# Nanobody design against the helix and strand face of Toxin ParE1/3/4

The surface of Toxin ParE1/3/4 covered by this nanobody was made up of two helical stretches and a short strand near the start of the chain. It presented a mixture of hydrocarbon, aromatic, polar and charged side chains. Every structure and binding effect described here was computed, and none was measured.

Target sequence: MVQIKWAKRALHDLHEIYEFIATDSPRYAQIQVERIQESVLNLAKFPSLGRQVPEFPHLPYREVLVGNYRVLYRVEEKAGRILVMSVVHGRRLLKEPPNYG

Starting nanobody sequence: EVQLVESGGGLVQAGGFLRLSCELRGSTLDGVPVAWFRQAPGKEREFVAGMIFYTTYGEFVKGRFTISRDNAKSTVYLQMSSLKPEDTAIYFCARSSEFVPFRYLELYEYWGRGTQVTVSS

Structure prediction before any mutation:
């Protein structure tokens, strides 16, 4: 079972998603965050479940779709873990990769 | 090294209240979950309440408990009211170094020693 690490950016994205939804419904906001968390937890069993990120097919980034959100991650094989890099709304096109250094 | 120190347990009559404290040493409260679990004799450890940027509670709580925190003191609190004999248990606070769903106790890396709460009828 691989470890799951959330980058600070991904946690910040989740917090912003929660606050945006919670303006109307804190309960629905909690449900959406928990759905994203559980989808990511399943990646511990199936790290390659996600598809390539369409904007950057040549990079080792994958994504899973959870409702209206894209969860961007990479598999770090040497570390035995998955790094969740960001969570974005599904209509957002990424102009730059999360890590291009 | 991360350490969690619970306090505030004790003996109380049914209908009473207690405030449990969990001091986190060697870590901050920044963006990872802190949760309270409890374990009654002969039963499995069960989720009570959790906190990160939002709070959630086990179904048995039904509005009787409130989780809160003081970031300046690196302390998480569990305010317990309308206590019942079935709330008798050892109460543990727990922390993960990663963002994990609250009720998945096997994903928490750091645990306090627990504080006993006894509710007499």
């Amino acid at each position: 079972m691989v470890q799951i690490k959330w980058a600070k950016r991904a946690l910040h994205d989740l917090h912003e998603i929660y606050e945006f939804i919670a303006t109307d419904s804190p309960r629905y906001a909690q449900i959406q965050v928990e759905r994203i968390q559980e989808s990511v937890l399943n990646l511990a069993k199936f790290p390659s479940l996600g598809r390539q990120v369409p904007e950057f097919p040549h990079l080792p980034y994958r994504e899973v779709l959870v409702g209206n959100y894209r969860v961007l991650y990479r598999v770090e094989e040497k570390a035995g873990r998955i790094l969740v890099m960001s969570v974005v709304h599904g209509r957002r096109l990424l102009k730059e990769p999360p890590n291009y250094g | 090294e991360v350490q969690l120190v619970e306090s505030g347990g004790g003996l109380v009559q049914a209908g009473g209240f207690l405030r449990l404290s969990c001091e986190l040493r060697g870590s901050t409260l920044d963006g990872v979950p802190v949760a309270w679990f409890r374990q009654a004799p002969g039963k499995e450890r069960e989720f009570v309440a959790g906190m990160i940027f939002y709070t959630t509670y086990g179904e048995f709580v039904k509005g009787r408990f409130t989780i809160s925190r003081d970031n300046a003191k690196s302390t998480v609190y569990l305010q317990m009211s309308s206590l019942k004999p079935e709330d008798t248990a050892i109460y543990f606070c727990a922390r993960s170094s990663e963002f994990v769903p609250f009720r998945y106790l096997e994903l928490y890396e750091y645990w306090g020693r627990g504080t006993q709460v006894t509710v007499s009828s």

Residues are numbered sequentially along each chain, without an antibody numbering scheme. CDR1, CDR2 and CDR3 are the nanobody's binding loops. In each round, a script made one or two replacements in the best design so far, and the result was compared with that design.

## The aromatic residues of CDR2 and CDR3

Round 1 put alanine in place of Tyr54 in CDR2 and leucine in place of Phe99 in CDR3. The starting design had no reliable docking position, so neither old residue had known contacts. The variant was predicted to bind worse and was dropped. Its placement was also uncertain, leaving no structural explanation for the cost of removing these two rings.

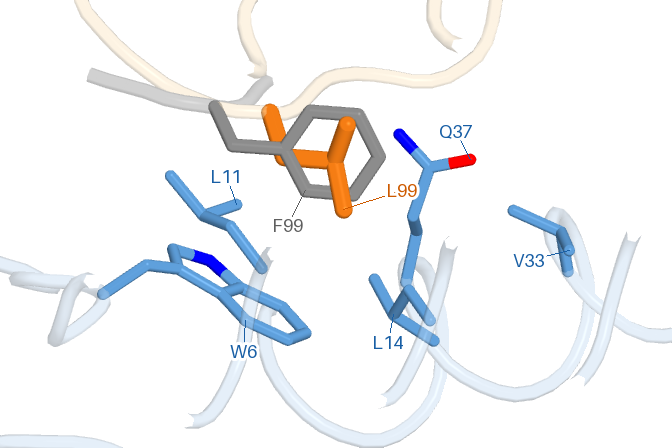
Leucine in place of Phe99 near target Trp6, Leu14 and Gln37, with the old side chain in gray, the new one in orange and target residues in blue. The close-ups each come from a single predicted structure, whose polar contacts are dashed; the discussion ignores those that don't recur across predictions.

Round 2 tried leucine in place of Phe53 in CDR2, whose contacts were likewise unknown. Predicted binding was reduced, and the starting design was retained. The complex remained unresolved, but this single replacement suggested that the position needed more than a hydrophobic side chain alone.

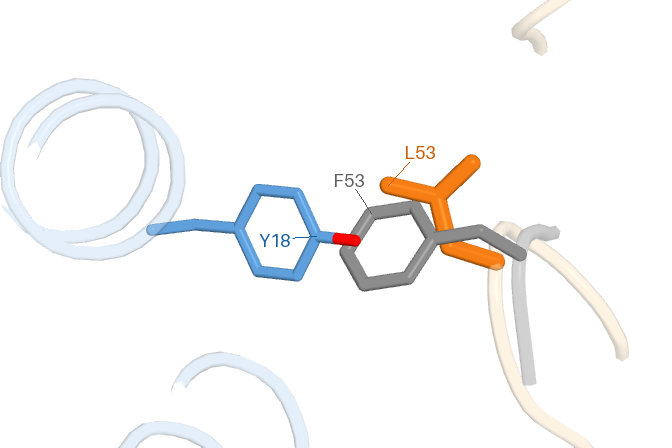
Leucine in place of Phe53 near target Tyr18, with the old binder laid onto the new pose.

## The target's strand and first helix

Round 3 combined leucine in place of Gly31 in CDR1 with glutamine in place of Glu98 in CDR3, neither of which had established contacts. The pair outperformed the start in silico and was carried forward. The nanobody now had a defined position, with Leu31 against target Leu11, and Gln98 lying on target Lys5 and hydrogen bonding to the backbone of Trp6. Leucine supplies a nonpolar surface that glycine lacks, and glutamine can donate a hydrogen bond where charged glutamate cannot. Either or both may have helped.

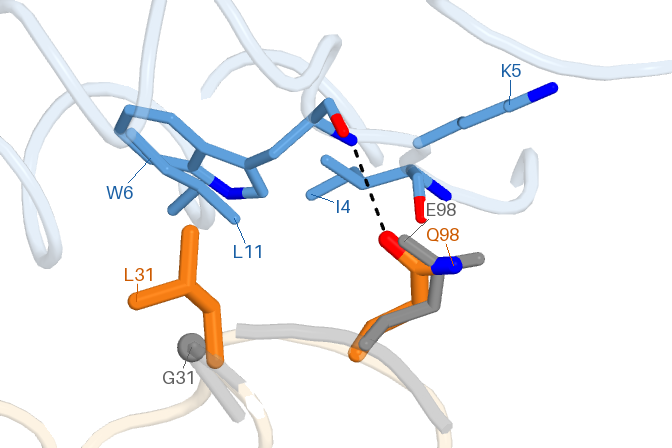
Leucine in place of Gly31 and glutamine in place of Glu98, with target Ile4, Lys5, Trp6 and Leu11.

Round 4 placed aspartate at CDR3 position 97, where serine had made no consistent contact with the target. The design was predicted to bind far better and became the best so far. Asp97 had no consistent contact either, although the binder's Leu31 now also reached target His12. The contacts did little to explain so large a gain. Aspartate may have shaped the loop or complemented nearby positive charge.

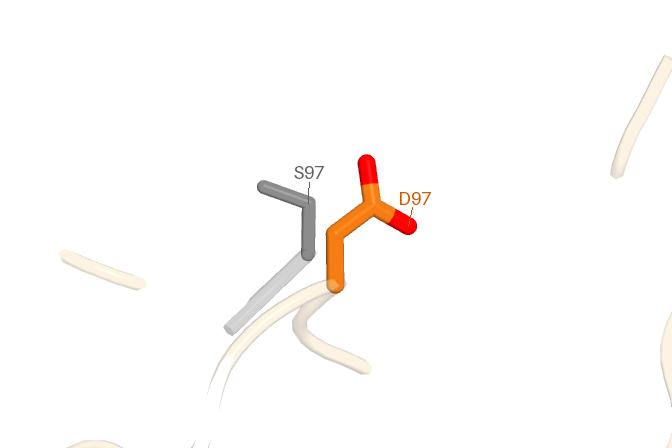
Aspartate in place of Ser97, with no target residue close enough to be drawn.

## Along the target's second helix

Round 5 brought isoleucine in place of Pro33 in CDR1 and lysine in place of Thr56 in CDR2. The proline had no lasting target contact, while the threonine hydrogen bonded to target Gln30. Predicted binding was improved, and both replacements were kept. Lys56 formed a salt bridge, a pairing of opposite charges, with target Glu34, while Ile33 stayed out of regular contact. In CDR3, Gln98 gained packing against target Trp6 and Phe99 lost its contact with target Leu11. The salt bridge was the most visible explanation, though an indirect effect of Ile33 could not be excluded.

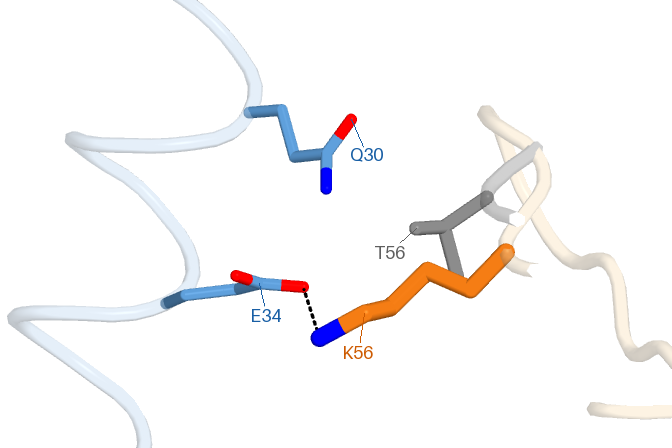
Lysine in place of Thr56, with target Gln30 and Glu34.

Round 6 tested isoleucine in place of Val100 in CDR3, whose backbone hydrogen bonded to target Gln37. This design was predicted to bind better and was adopted. Ile100 kept the same bond, and its neighbor Phe99 lost a backbone hydrogen bond to target Trp6. No new contact accounted for the gain, so the extra carbon may have acted through the packing of the loop itself.

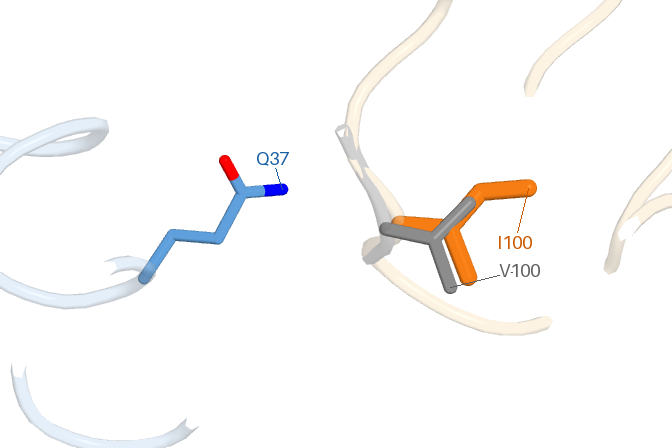
Isoleucine in place of Val100, with target Gln37.

## The patch around target His15 and Tyr18

Round 7 introduced glutamine in place of the binder's Phe53, which nestled against target Leu14, His15, Tyr18 and Val33. The variant underperformed by a wide margin in silico and was discarded. Gln53 hydrogen bonded to target Glu19 and to both the side chain and backbone of His15. It still lay against His15 and Tyr18 but no longer reached Leu14 or Val33. The added polar bonds apparently could not make up for a ring that spanned nonpolar residues on both helices.

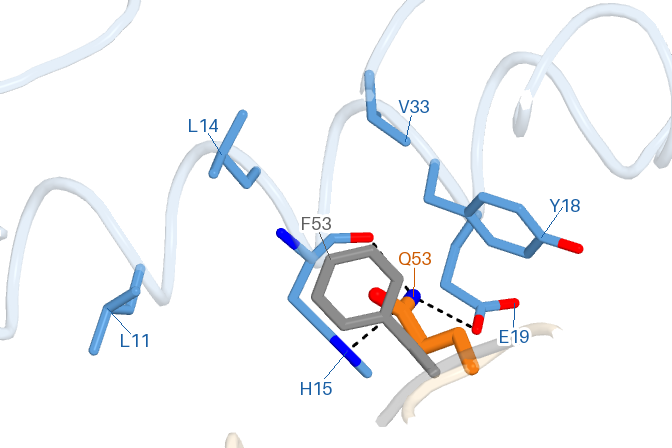
Glutamine in place of Phe53, with target Leu14, His15, Tyr18, Glu19 and Val33.

Round 8 used methionine in place of Leu31 and leucine in place of Lys56. The binder's Leu31 had rested on target Leu11, His12 and His15, and Lys56 had paired with target Glu34. Predicted binding was reduced, so neither replacement was kept. Met31 covered the same three residues, whereas Leu56 only grazed target Gln30. Losing the salt bridge was the likelier cause, although methionine was not tested alone.

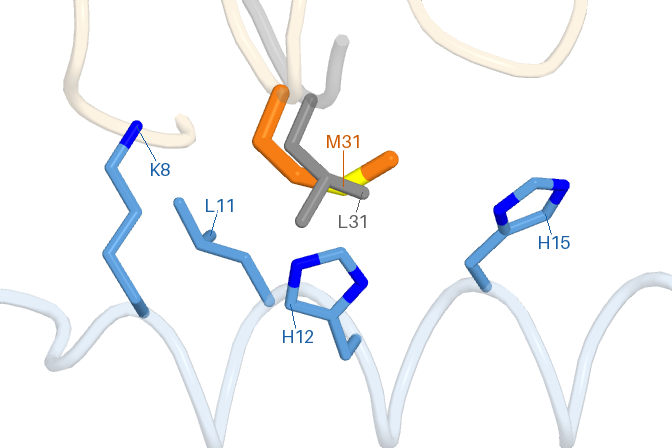
Methionine in place of Leu31, with target Lys8, Leu11, His12 and His15.

Round 9 put tryptophan in place of Phe53, in the patch between the helices, and tyrosine in place of Pro101, a CDR3 residue packed against target Gln37 and Leu41. The result was predicted to bind far worse and was rejected. Both new rings touched the same target residues as their predecessors, but the surroundings suffered. Leu31 lost target Leu11, Tyr54 lost its hydrogen bond to target Glu34, and Phe99 lost its backbone bond to target Gln37. One or both bulkier side chains may have wedged the surfaces apart.

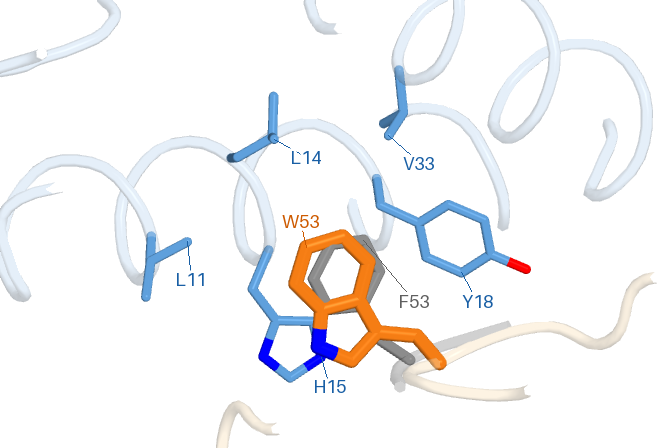
Tryptophan in place of Phe53, with target Leu11, Leu14, His15, Tyr18 and Val33.

Round 10 tried arginine in place of Phe53, again removing the ring from target Leu14, His15, Tyr18 and Val33. Predicted binding fell sharply, and phenylalanine stayed. The variant could not be placed reliably on the target. A flexible, charged side chain was probably a poor match for this largely nonpolar patch, even with target Glu19 nearby.

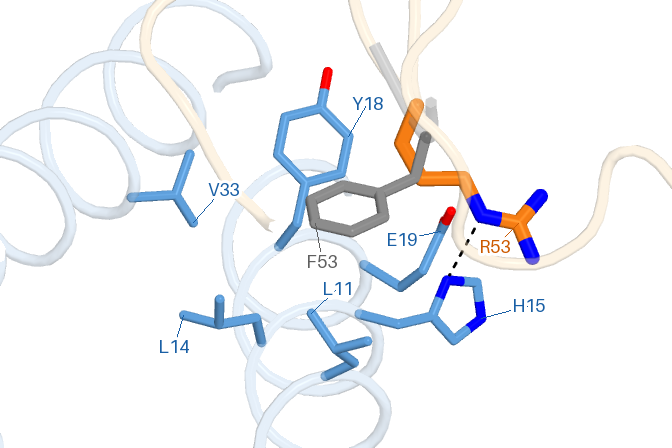
Arginine in place of Phe53, with target Leu14, His15, Tyr18, Glu19 and Val33.

## CDR3 and the CDR1 edge

Round 11 tested tyrosine in place of Phe99, which packed against target Trp6, Leu14, Val33 and Gln37 and made a backbone hydrogen bond to Gln37. Predicted binding was essentially unchanged, and the best design so far kept its phenylalanine. Tyr99 preserved all these contacts except the one with Val33. The site seemed to tolerate the added hydroxyl without gaining from it.

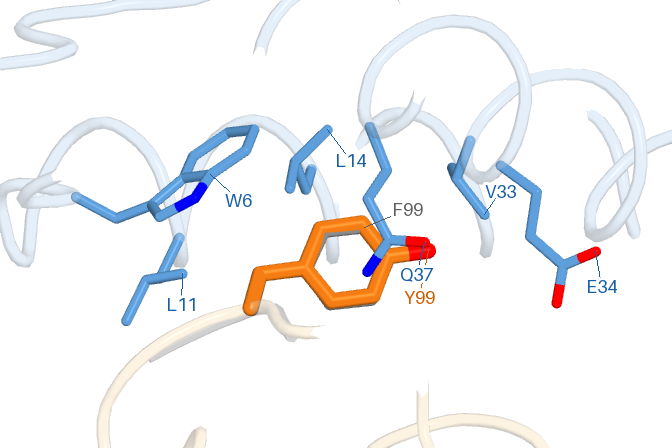
Tyrosine in place of Phe99, with target Trp6, Leu14, Val33 and Gln37.

Round 12 paired arginine in place of Leu31 with leucine in place of Phe53. Between them, the old residues had covered target Leu11, His12, Leu14, His15, Tyr18 and Val33. The variant underperformed severely in silico and was set aside. The nanobody shifted, with Arg31 forming a salt bridge to target Glu19 and Leu53 making no consistent contact. Binder Arg103 paired with target Glu38 and binder Tyr104 met target Leu41, but the hydrogen bonds from Tyr54 to Glu34 and from Phe99 to Gln37 were lost, as was Gln98's packing on Trp6. New salt bridges evidently did not compensate for the disrupted packing.

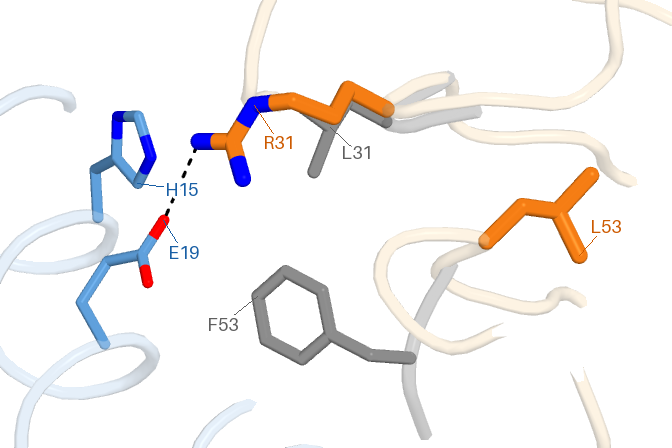
Arginine in place of Leu31 and leucine in place of Phe53, with target His15 and Glu19 and the old binder laid onto the new pose.

Round 13 restored glycine in place of Leu31, which had covered target Leu11, His12 and His15, and added glutamate in place of Tyr104, a CDR3 residue with no regular target contact. The design was predicted to bind worse and was not kept. Gly31 only brushed Leu11, and Glu104 made no lasting contact. Tyr54 also lost target Val33, and Gln98 lost its packing on target Trp6. Removing the leucine plausibly loosened the interface, though the glutamate may have contributed.

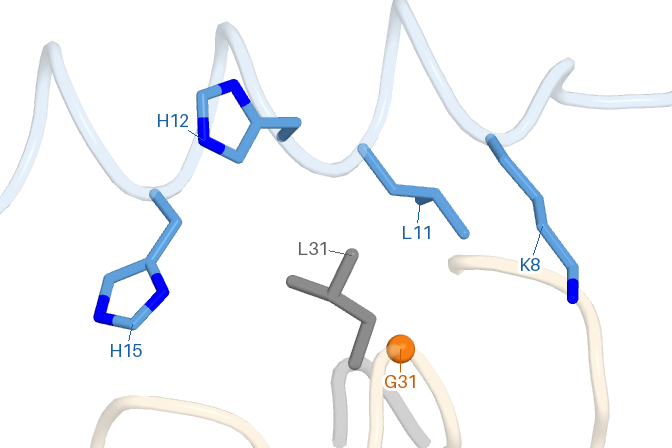
Glycine in place of Leu31, with target Lys8, Leu11, His12 and His15.

Round 14 again put glycine in place of Leu31, this time with serine in place of Asp97. The leucine had lain along the target's first helix, while the aspartate had only skimmed target Leu11. Predicted binding was greatly reduced, and both reversions were discarded. Gly31 and Ser97 each made marginal contact with Leu11. Phe99 regained its backbone bond to target Trp6, while Gln98 stopped packing on that residue. Taken with rounds 4 and 13, the larger loss suggested that Asp97 mattered far more than its contacts implied.

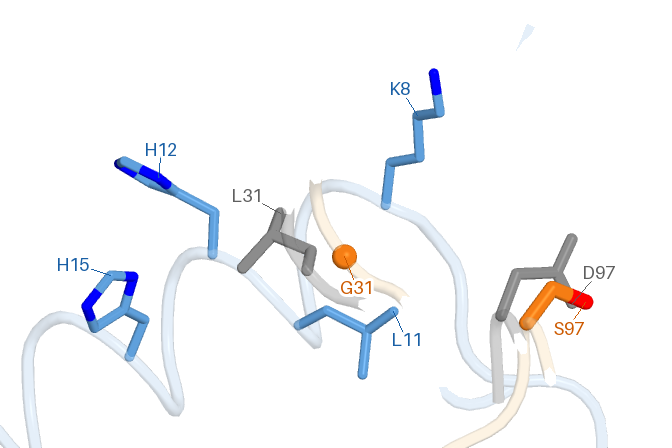
Glycine in place of Leu31 and serine in place of Asp97, with target Lys8, Leu11, His12 and His15.

## CDR2 and CDR3 against the helices

Round 15 combined tryptophan in place of Phe53 with proline in place of Tyr54. Next to the phenylalanine's patch, the tyrosine had packed against target Tyr18, Gln30, Val33 and Glu34 and hydrogen bonded to Glu34. The variant was predicted to bind far worse and was dropped. No dependable complex emerged. Proline removes both ring and hydroxyl and constrains the backbone, but its effect could not be separated from that of tryptophan.

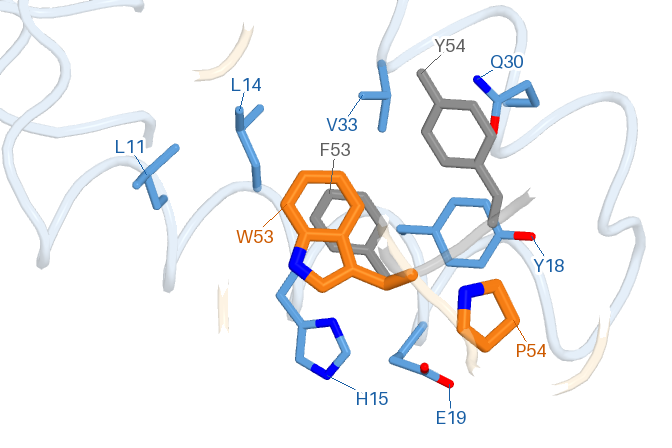
Tryptophan in place of Phe53 and proline in place of Tyr54, with target Leu14, His15, Tyr18, Gln30 and Val33.

Round 16 put aspartate in place of Ile100 and glutamate in place of Pro101. The isoleucine's backbone had bonded to target Gln37, and the proline had rested on Gln37 and Leu41. The pair underperformed heavily in silico and was rejected. Both acidic residues made only glancing contact with Gln37. Phe99 picked up target Leu11, but Tyr54 lost its packing and hydrogen bond with target Glu34, and Gln98 lost its packing on target Lys5. Two negative charges probably suited neither the nonpolar Leu41 nor the acidic residues on that helix, and losing proline may have loosened the loop.

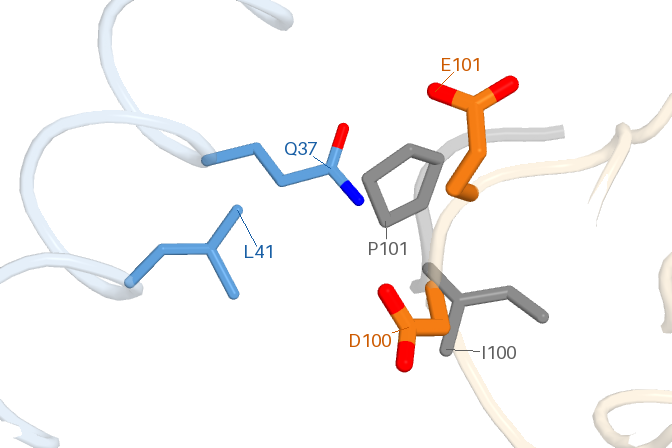
Aspartate in place of Ile100 and glutamate in place of Pro101, with target Gln37 and Leu41.

## The resulting interface

The best design overall came from round 6 and carried Leu31, Ile33, Lys56, Asp97, Gln98 and Ile100 as its replacements. It was predicted to bind far better than the start, with a confidently modelled interface.

Final nanobody sequence: EVQLVESGGGLVQAGGFLRLSCELRGSTLDLVIVAWFRQAPGKEREFVAGMIFYTKYGEFVKGRFTISRDNAKSTVYLQMSSLKPEDTAIYFCARSDQFIPFRYLELYEYWGRGTQVTVSS

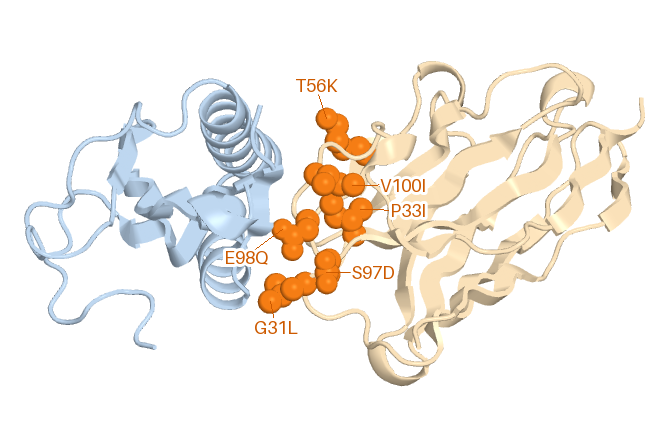
The whole final complex, with the target in pale blue, the binder in pale orange and the side chains that differ from the start as orange spheres.

## What the predictions favor on this surface

The predictions favored an aromatic core, led by the binder's Phe53 against target Leu14, His15, Tyr18 and Val33. Leucine, glutamine and arginine each reduced predicted binding there, and tryptophan fared poorly in both pairings tried. Tyr54 added packing on the helices and a hydrogen bond to target Glu34, while position 99 accepted phenylalanine or tyrosine against target Trp6, Leu14 and Gln37.

Around that core, the preferred binder had a hydrophobic residue such as Leu31 over target Leu11, His12 and His15, a positive Lys56 facing target Glu34, and the amide of Gln98 at the target's strand. Ile100 and Pro101 held CDR3 against target Gln37 and Leu41. Asp97 and Ile100 each improved predicted binding without adding a contact of their own, so both were worth preserving.

The predictions argued against trading core packing for extra hydrogen bonds or salt bridges, enlarging positions 53 and 101 together, and placing acidic side chains at both 100 and 101.